The target was a GNAT family N-acetyltransferase from the Parcubacteria group.

Target sequence: MEEKMTVQVSRFTTQTLRISSWREGCEVGHAYLYIMTNDLHDAPFGLVEDVFVEDQYRNQGVGHELMIKLMSLSKQAGVYKLIATSRDDGTRQSVHDWYERLGFKKYGVEFRIDIK

Starting minibinder: GEKVEFELTVTLKDKNGNEVTKTVTVTVDEDATFDEIAEAVKEAFGKLEGIEKESVYDGVFAAVFAIYDKLNQ

The predicted pose of the binder on its target:
């Protein structure tokens, strides 16, 4: 019996959750949580993207509210890890410090290629 | 449900930037949800005076998960 070498693709479903914080009927911040699954792990992992707070609401706990809810949803989904990304070009030190205060560790590096 | 009381010793930063240690008491139902824990913690930490706001928010975040983990051991 001769073995045949091919490239195959298997597809898996991902969920995206948009979390928003509101004051007086206006959205003042949001964050996105991606719940990612594959067949190598019994549990999904979470990816945090686009954490945003309106300028006039900064330093009023909006980011913390968003992250508390995000962590709650992550635990409910049973994720085994949660990844947050941020640029490492010197412009995001306050964001990096904030993630560390929340318990994230600098763990790896992000590589980016733009797809045209 | 039965209520559970948590006494948390936390290190926070006062408005002069100095570290201070506070004891915060939080009471929740033993079956409290994440949202119920978060509200109780925010209320308890909100009573603190003379503490830098960002430090309060950091403390709230940490306390919510400390309590959640204890309730779900």
């Amino acid at each position: 019996m001769e073995e045949k070498m091919t490239v195959q693709v298997s597809r898996f479903t991902t969920q995206t959750l948009r979390i928003s914080s509101w004051r007086e009927g206006c959205e003042v911040g949001h964050a996105y949580l991606y719940i990612m699954t594959n067949d190598l792990h019994d549990a999904p992992f979470g990816l945090v993207e686009d954490v945003f707070v309106e300028d006039q609401y900064r330093n009023q706990g909006v980011g913390h509210e968003l992250m508390i809810k995000l962590m709650s949803l992550s635990k409910q989904a049973g994720v085994y890890k949660l990844i947050a990304t941020s640029r490492d070009d010197g412009t995001r030190q306050s964001v990096h410090d904030w993630y560390e205060r929340l318990g994230f560790k600098k763990y790896g590096v992000e590589f980016r290629i733009d797809i045209k | 449900g039965e209520k559970v009381e948590f006494e948390l010793t936390v290190t926070l930063k006062d408005k002069n930037g100095n570290e201070v240690t506070k004891t915060v008491t939080v009471t929740v139902d033993e079956d409290a949800t994440f949202d119920e824990i978060a509200e109780a913690v925010k209320e308890a930490f909100g009573k603190l005076e003379g503490i830098e706001k960002e430090s309060v928010y950091d403390g709230v975040f940490a306390a919510v998960f400390a309590i959640y983990d204890k309730l779900n051991q």

Every structure and effect reported here came from a computer model's assessment of the predicted interface, not from measurement.

## Mutant 1: K53T, D58S, F61L

In the starting binder, the first template, Lys53 grazed the target's Asn59, while Asp58 hydrogen-bonded to target His64 and formed a salt bridge with target Arg101. Binder Phe61 lay against the target's Met67, Ile68, Met71 and Leu102. With all three replaced, the mutant was expected to be a much weaker binder. It could not be placed reliably on the target, perhaps because a charge pair and nonpolar bulk were lost together.

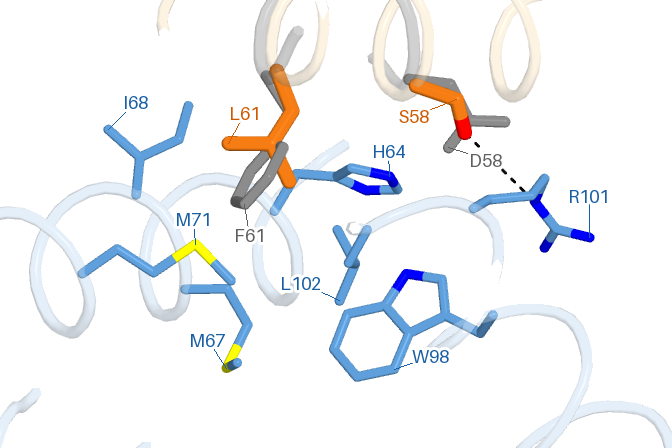
F61L and D58S, with old side chains in gray, new ones in orange, and target residues including His64, Ile68 and Arg101 in blue. Throughout, dashed lines are the polar contacts of just the one model drawn; some don't hold up in repeat predictions, and the text doesn't count them.

## Mutant 2: K53E, Y57K, D58G, D69E

Besides Lys53 and Asp58, these mutations replaced binder Asp69, which paired with target Lys75, and binder Tyr57, which rested on the target's Gln60, Gly61 and His64 and hydrogen-bonded to the Gln60 backbone. A far weaker binder was predicted, with no dependable bound arrangement. Losing the ring may have hurt, and glycine could also have loosened the binder's second helix.

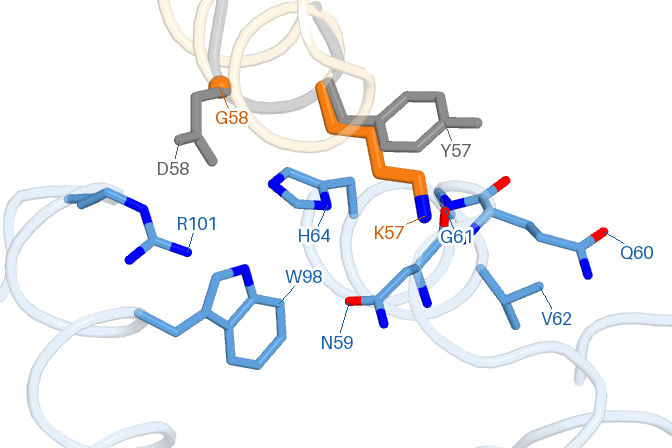
Y57K and D58G, overlaid on the template's pose near target Gln60, His64 and Arg101.

## Mutant 3: K42R, Y57H

Binder Lys42 formed a salt bridge with target Glu65, and Tyr57 covered the target loop at Gln60 and Gly61. This mutant was also expected to bind much more weakly, and its position was uncertain. Since both a positive charge and an aromatic ring survived, exact side-chain shape probably mattered at one or both sites.

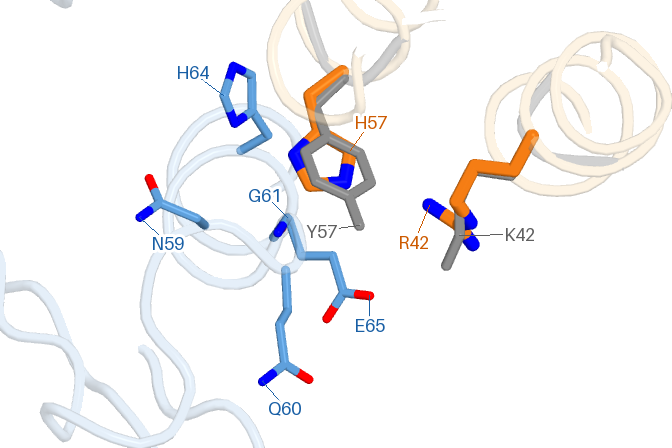
Y57H and K42R, superimposed on the template's pose beside target Gln60, His64 and Glu65.

## Mutant 4: Y57M, D58L

Nonpolar side chains replaced binder Tyr57 and Asp58, the hydrogen-bonding partners of target Gln60 and His64. The expectation was a much weaker binder. No convincing complex emerged, plausibly because methionine and leucine could supply neither those hydrogen bonds nor a charge to complement target Arg101.

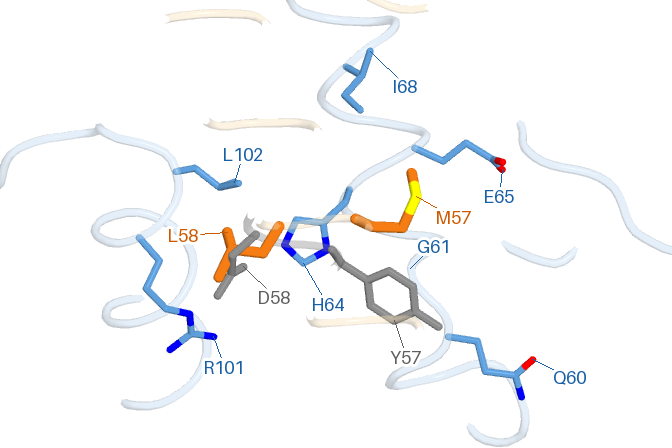
Y57M and D58L with target Gln60, Gly61, His64 and Arg101.

## Mutant 5: A62K, F65M, N72H

Binder Phe65 leaned on the target's Met71 and Lys75, whereas Ala62 and Asn72 of the binder had no consistent partner. The mutant was expected to be a stronger binder and became the template. Its Met65 kept only the contact with target Met71, Lys62 brushed target Arg101, and His72 remained free. Flexible methionine may have fitted better than a ring, but no mutation could be credited individually.

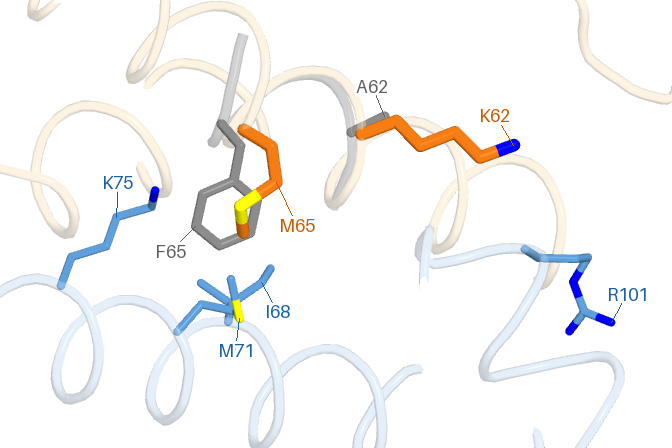
F65M and A62K beside target Ile68, Met71, Lys75 and Arg101.

## Mutant 6: E54Q, F61V, K62R

In the new template, Glu54 paired with target Arg101, Lys62 skimmed the same residue, and Phe61 occupied the target's nonpolar patch. Changing them gave a weaker predicted binder. Gln54 and Arg62 hydrogen-bonded to the target backbone at Asn59 and Arg101, respectively, and binder Asp58 gained a hydrogen bond to target Trp98. Val61 touched target His64, Ile68, Met71 and Leu102 but missed Met67. The added bonds apparently did not repay the lost ring and salt bridge.

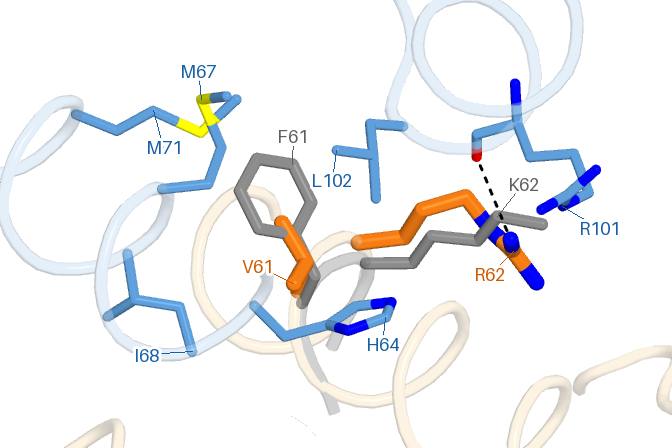
F61V and K62R among target Met67, Ile68, Arg101 and Leu102.

## Mutant 7: K53V, Y57V, F61E

Binder Lys53 and Tyr57 lay along the target loop around Gln60, and Phe61 faced the patch around target Ile68. The mutant was expected to be a far weaker binder, and the model found no trustworthy placement. Burying glutamate among nonpolar residues would be costly, and two β-branched valines may have strained the helix.

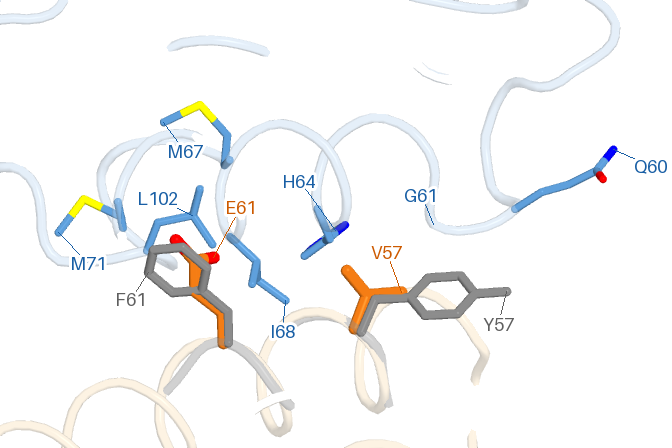
F61E and Y57V, laid onto the template's pose near target Gln60, His64, Met67 and Ile68.

## Mutant 8: A38V, E54Y

Binder Ala38 just reached target Ile68, while Glu54 held its salt bridge to target Arg101. Weaker binding was predicted for this pair of mutations. Val38 still made only glancing contact, and Tyr54 settled against the target's Asn59 and His64. Losing the charge pair was one possible cause, though either larger side chain might simply have fitted less well.

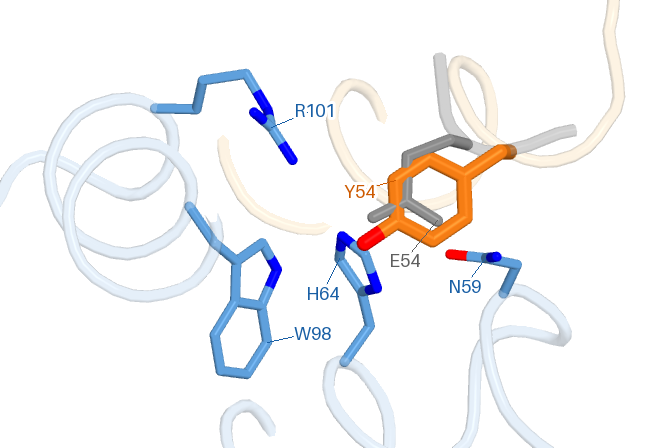
E54Y with target Asn59, His64, Trp98 and Arg101.

## Mutant 9: D58E, F61A

Binder Asp58 linked the target's His64 and Arg101, next to the patch covered by binder Phe61. A much weaker binder was expected. Glu58 kept the salt bridge but not the hydrogen bond to His64, and Ala61 reached only target Ile68. Nearby, binder Glu54 left target Arg101 for Asn59, while binder Lys62 and Met65 settled on target Arg101 and Leu102. These adjustments evidently could not replace the lost packing and hydrogen bond.

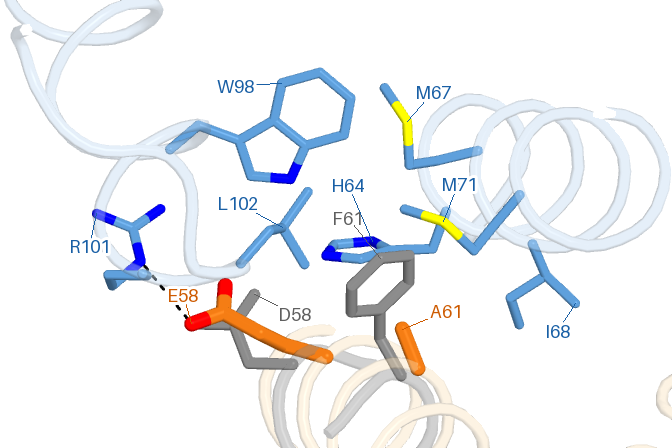
D58E and F61A facing target His64, Ile68, Arg101 and Leu102.

## Mutant 10: K53Q, V64I

Binder Lys53 lightly touched target Asn59. Val64, which had met target Ile68 in the starting design, had no persistent contact in this template. The mutant was expected to be a stronger binder, and both mutations were carried forward. Ile64 now lay against target Ile68, while Gln53 had no regular partner. The extra carbon of isoleucine plausibly closed a gap, although removing the lysine's charge could also have contributed.

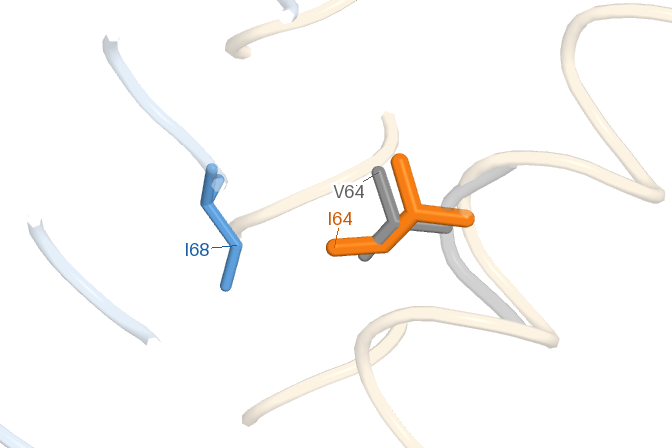
V64I beside target Ile68.

## Mutant 11: F34R, Y68D

Phe34, on the binder's first helix, spread over the target's Ile68, Met71, Ser72 and Lys75, and binder Tyr68 also leaned on that lysine. Exchanging both rings for charges yielded a far weaker predicted binder. Arg34 retained only target Ser72 and Lys75, and binder Asp35 lost a hydrogen bond to Ser72. Asp68 formed a salt bridge with target Lys75, seemingly a poor substitute for the nonpolar packing.

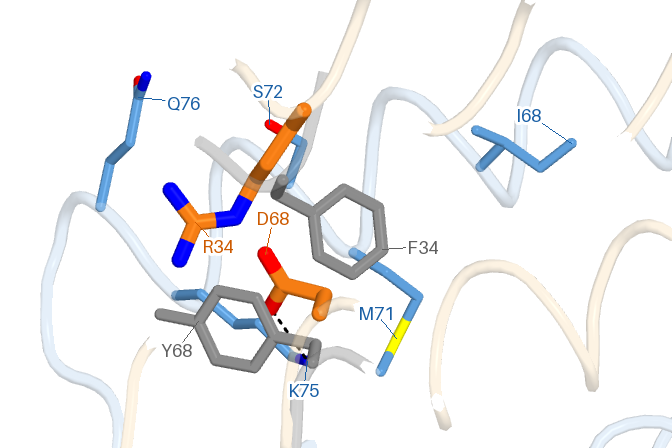
F34R and Y68D along target Ile68, Met71, Ser72 and Lys75.

## Mutant 12: D58L, F61R

These mutations made binder Asp58, the partner of target His64 and Arg101, nonpolar, and put a charge where Phe61 met target Met67, Ile68 and Leu102. Predicted binding fell sharply, and no bound orientation could be trusted. Each new side chain was probably mismatched to the polarity of the surface opposite it.

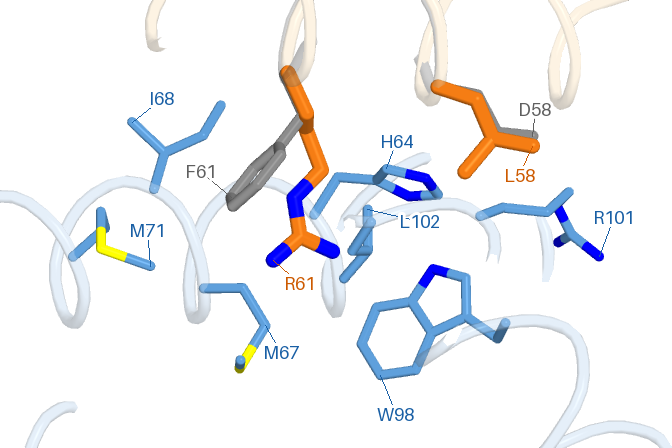
F61R and D58L, overlaid on the template's pose near target His64, Met67, Arg101 and Leu102.

## Mutant 13: T9P, D31N, G59A, V60I

Of the binder's Thr9, Asp31, Gly59 and Val60, only the valine reached the target, grazing its Ile68. The mutant was expected to be a stronger binder and took over as the template. Ile60 touched just as lightly, and the other three still had no lasting contacts. Binder Glu54 and Asp69 lost their salt bridges to target Arg101 and Lys75, with Glu54 resting on target Asn59 instead. The contacts did not explain the gain, though alanine in place of glycine may have steadied the second helix.

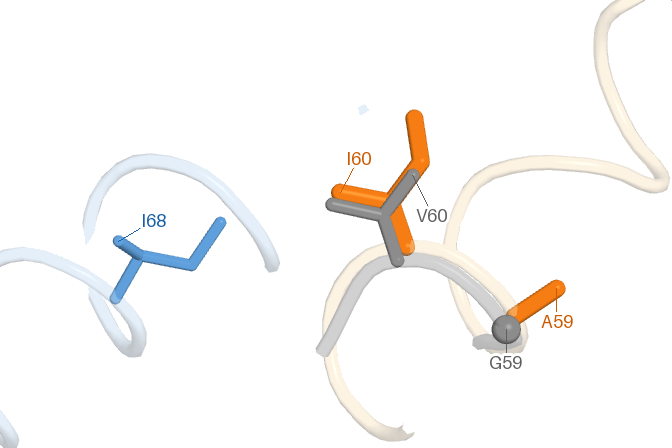
V60I and G59A near target Ile68.

## Mutant 14: Y57T, I60V, Y68D

Binder Tyr57 covered target Gln60, Gly61 and His64, while binder Ile60 brushed target Ile68 and binder Tyr68 lay on target Lys75. The model pointed to a much weaker binder. Thr57 touched only His64 of the target, Val60 kept the light contact, and Asp68 added a salt bridge to Lys75. Losing the hold on the target loop was a likely cause, but Y68D may have shared the blame.

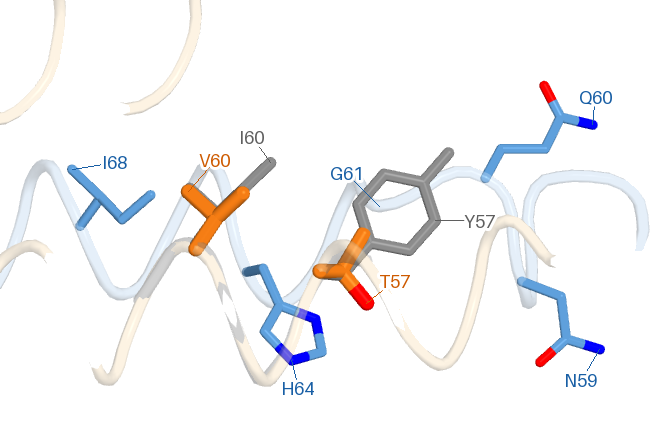
Y57T and I60V with target Gln60, Gly61, His64 and Ile68.

## Mutant 15: N16D, G46S

Neither Asn16, in a binder loop, nor Gly46, in its first helix, consistently met the target. The mutant was expected to bind about as well as the template, which was retained. Asp16 and Ser46 likewise found no partners, presumably the reason they made little difference.

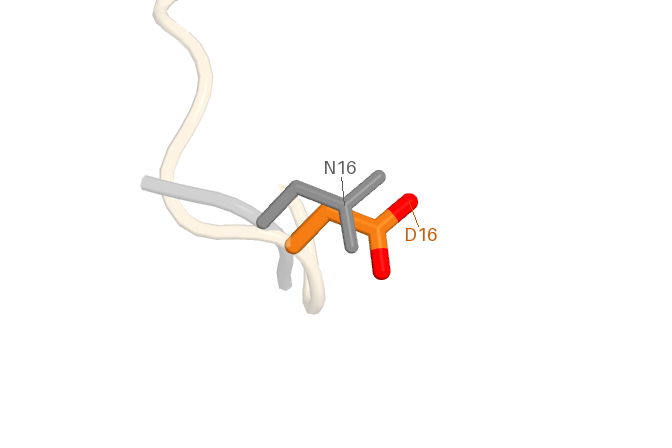
N16D, with no target residue near enough to be shown.

## Mutant 16: D35E, K42L, Q53E, Y68F

Binder Asp35 formed a salt bridge with target Lys69 and a hydrogen bond with target Ser72. The binder's Lys42 by now only grazed target Ile68, its Gln53 was free, and its Tyr68 lay on target Lys75. A weaker binder was expected. Glu35 preserved the salt bridge but lost the hydrogen bond, Phe68 stayed on target Lys75, and Leu42 and Glu53 had no stable contacts. The shorter aspartate may have been better placed to serve both partners, though its effect was not isolated.

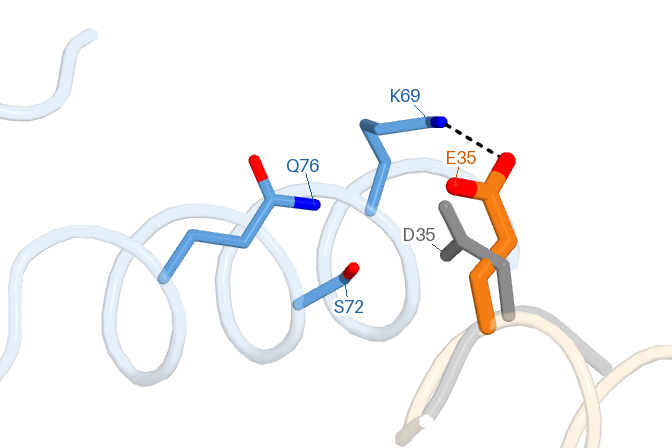
D35E beside target Lys69, Ser72 and Gln76.

## The resulting design

The best design was mutant 13, which carried T9P, D31N, K53Q, G59A, V60I, A62K, V64I, F65M and N72H. Its interface was modelled with confidence, and it was expected to be a much stronger binder than the starting design.

Final sequence: GEKVEFELPVTLKDKNGNEVTKTVTVTVDENATFDEIAEAVKEAFGKLEGIEQESVYDAIFKAIMAIYDKLHQ

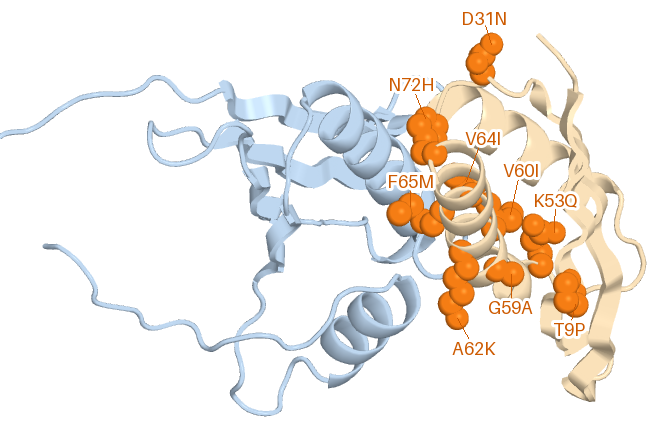
The whole final complex, with the target in pale blue, the binder in pale orange and the mutated side chains as orange spheres.

## What the target preferred

The predictions favored three anchors on the binder's second helix: a tyrosine at 57 to cover and hydrogen-bond to the target loop at Gln60, a short acid at 58 to link target His64 and Arg101, and a phenylalanine at 61 against target Met67, Ile68 and Leu102. Every mutant that altered one of them was expected to bind more weakly, although none was changed alone.

Around this core, the favored designs had aromatic rings at binder positions 34 and 68 near target Lys75, and an aspartate at 35 for target Lys69 and Ser72. Predicted gains came with changes beside the anchors, including isoleucine at 64 against target Ile68, methionine at 65 against target Met71, and helix-friendly alanine at 59. The predictions argued against shrinking the anchor rings, placing charge on the nonpolar patch, lengthening the two aspartates, or trading broad packing for an extra salt bridge or hydrogen bond.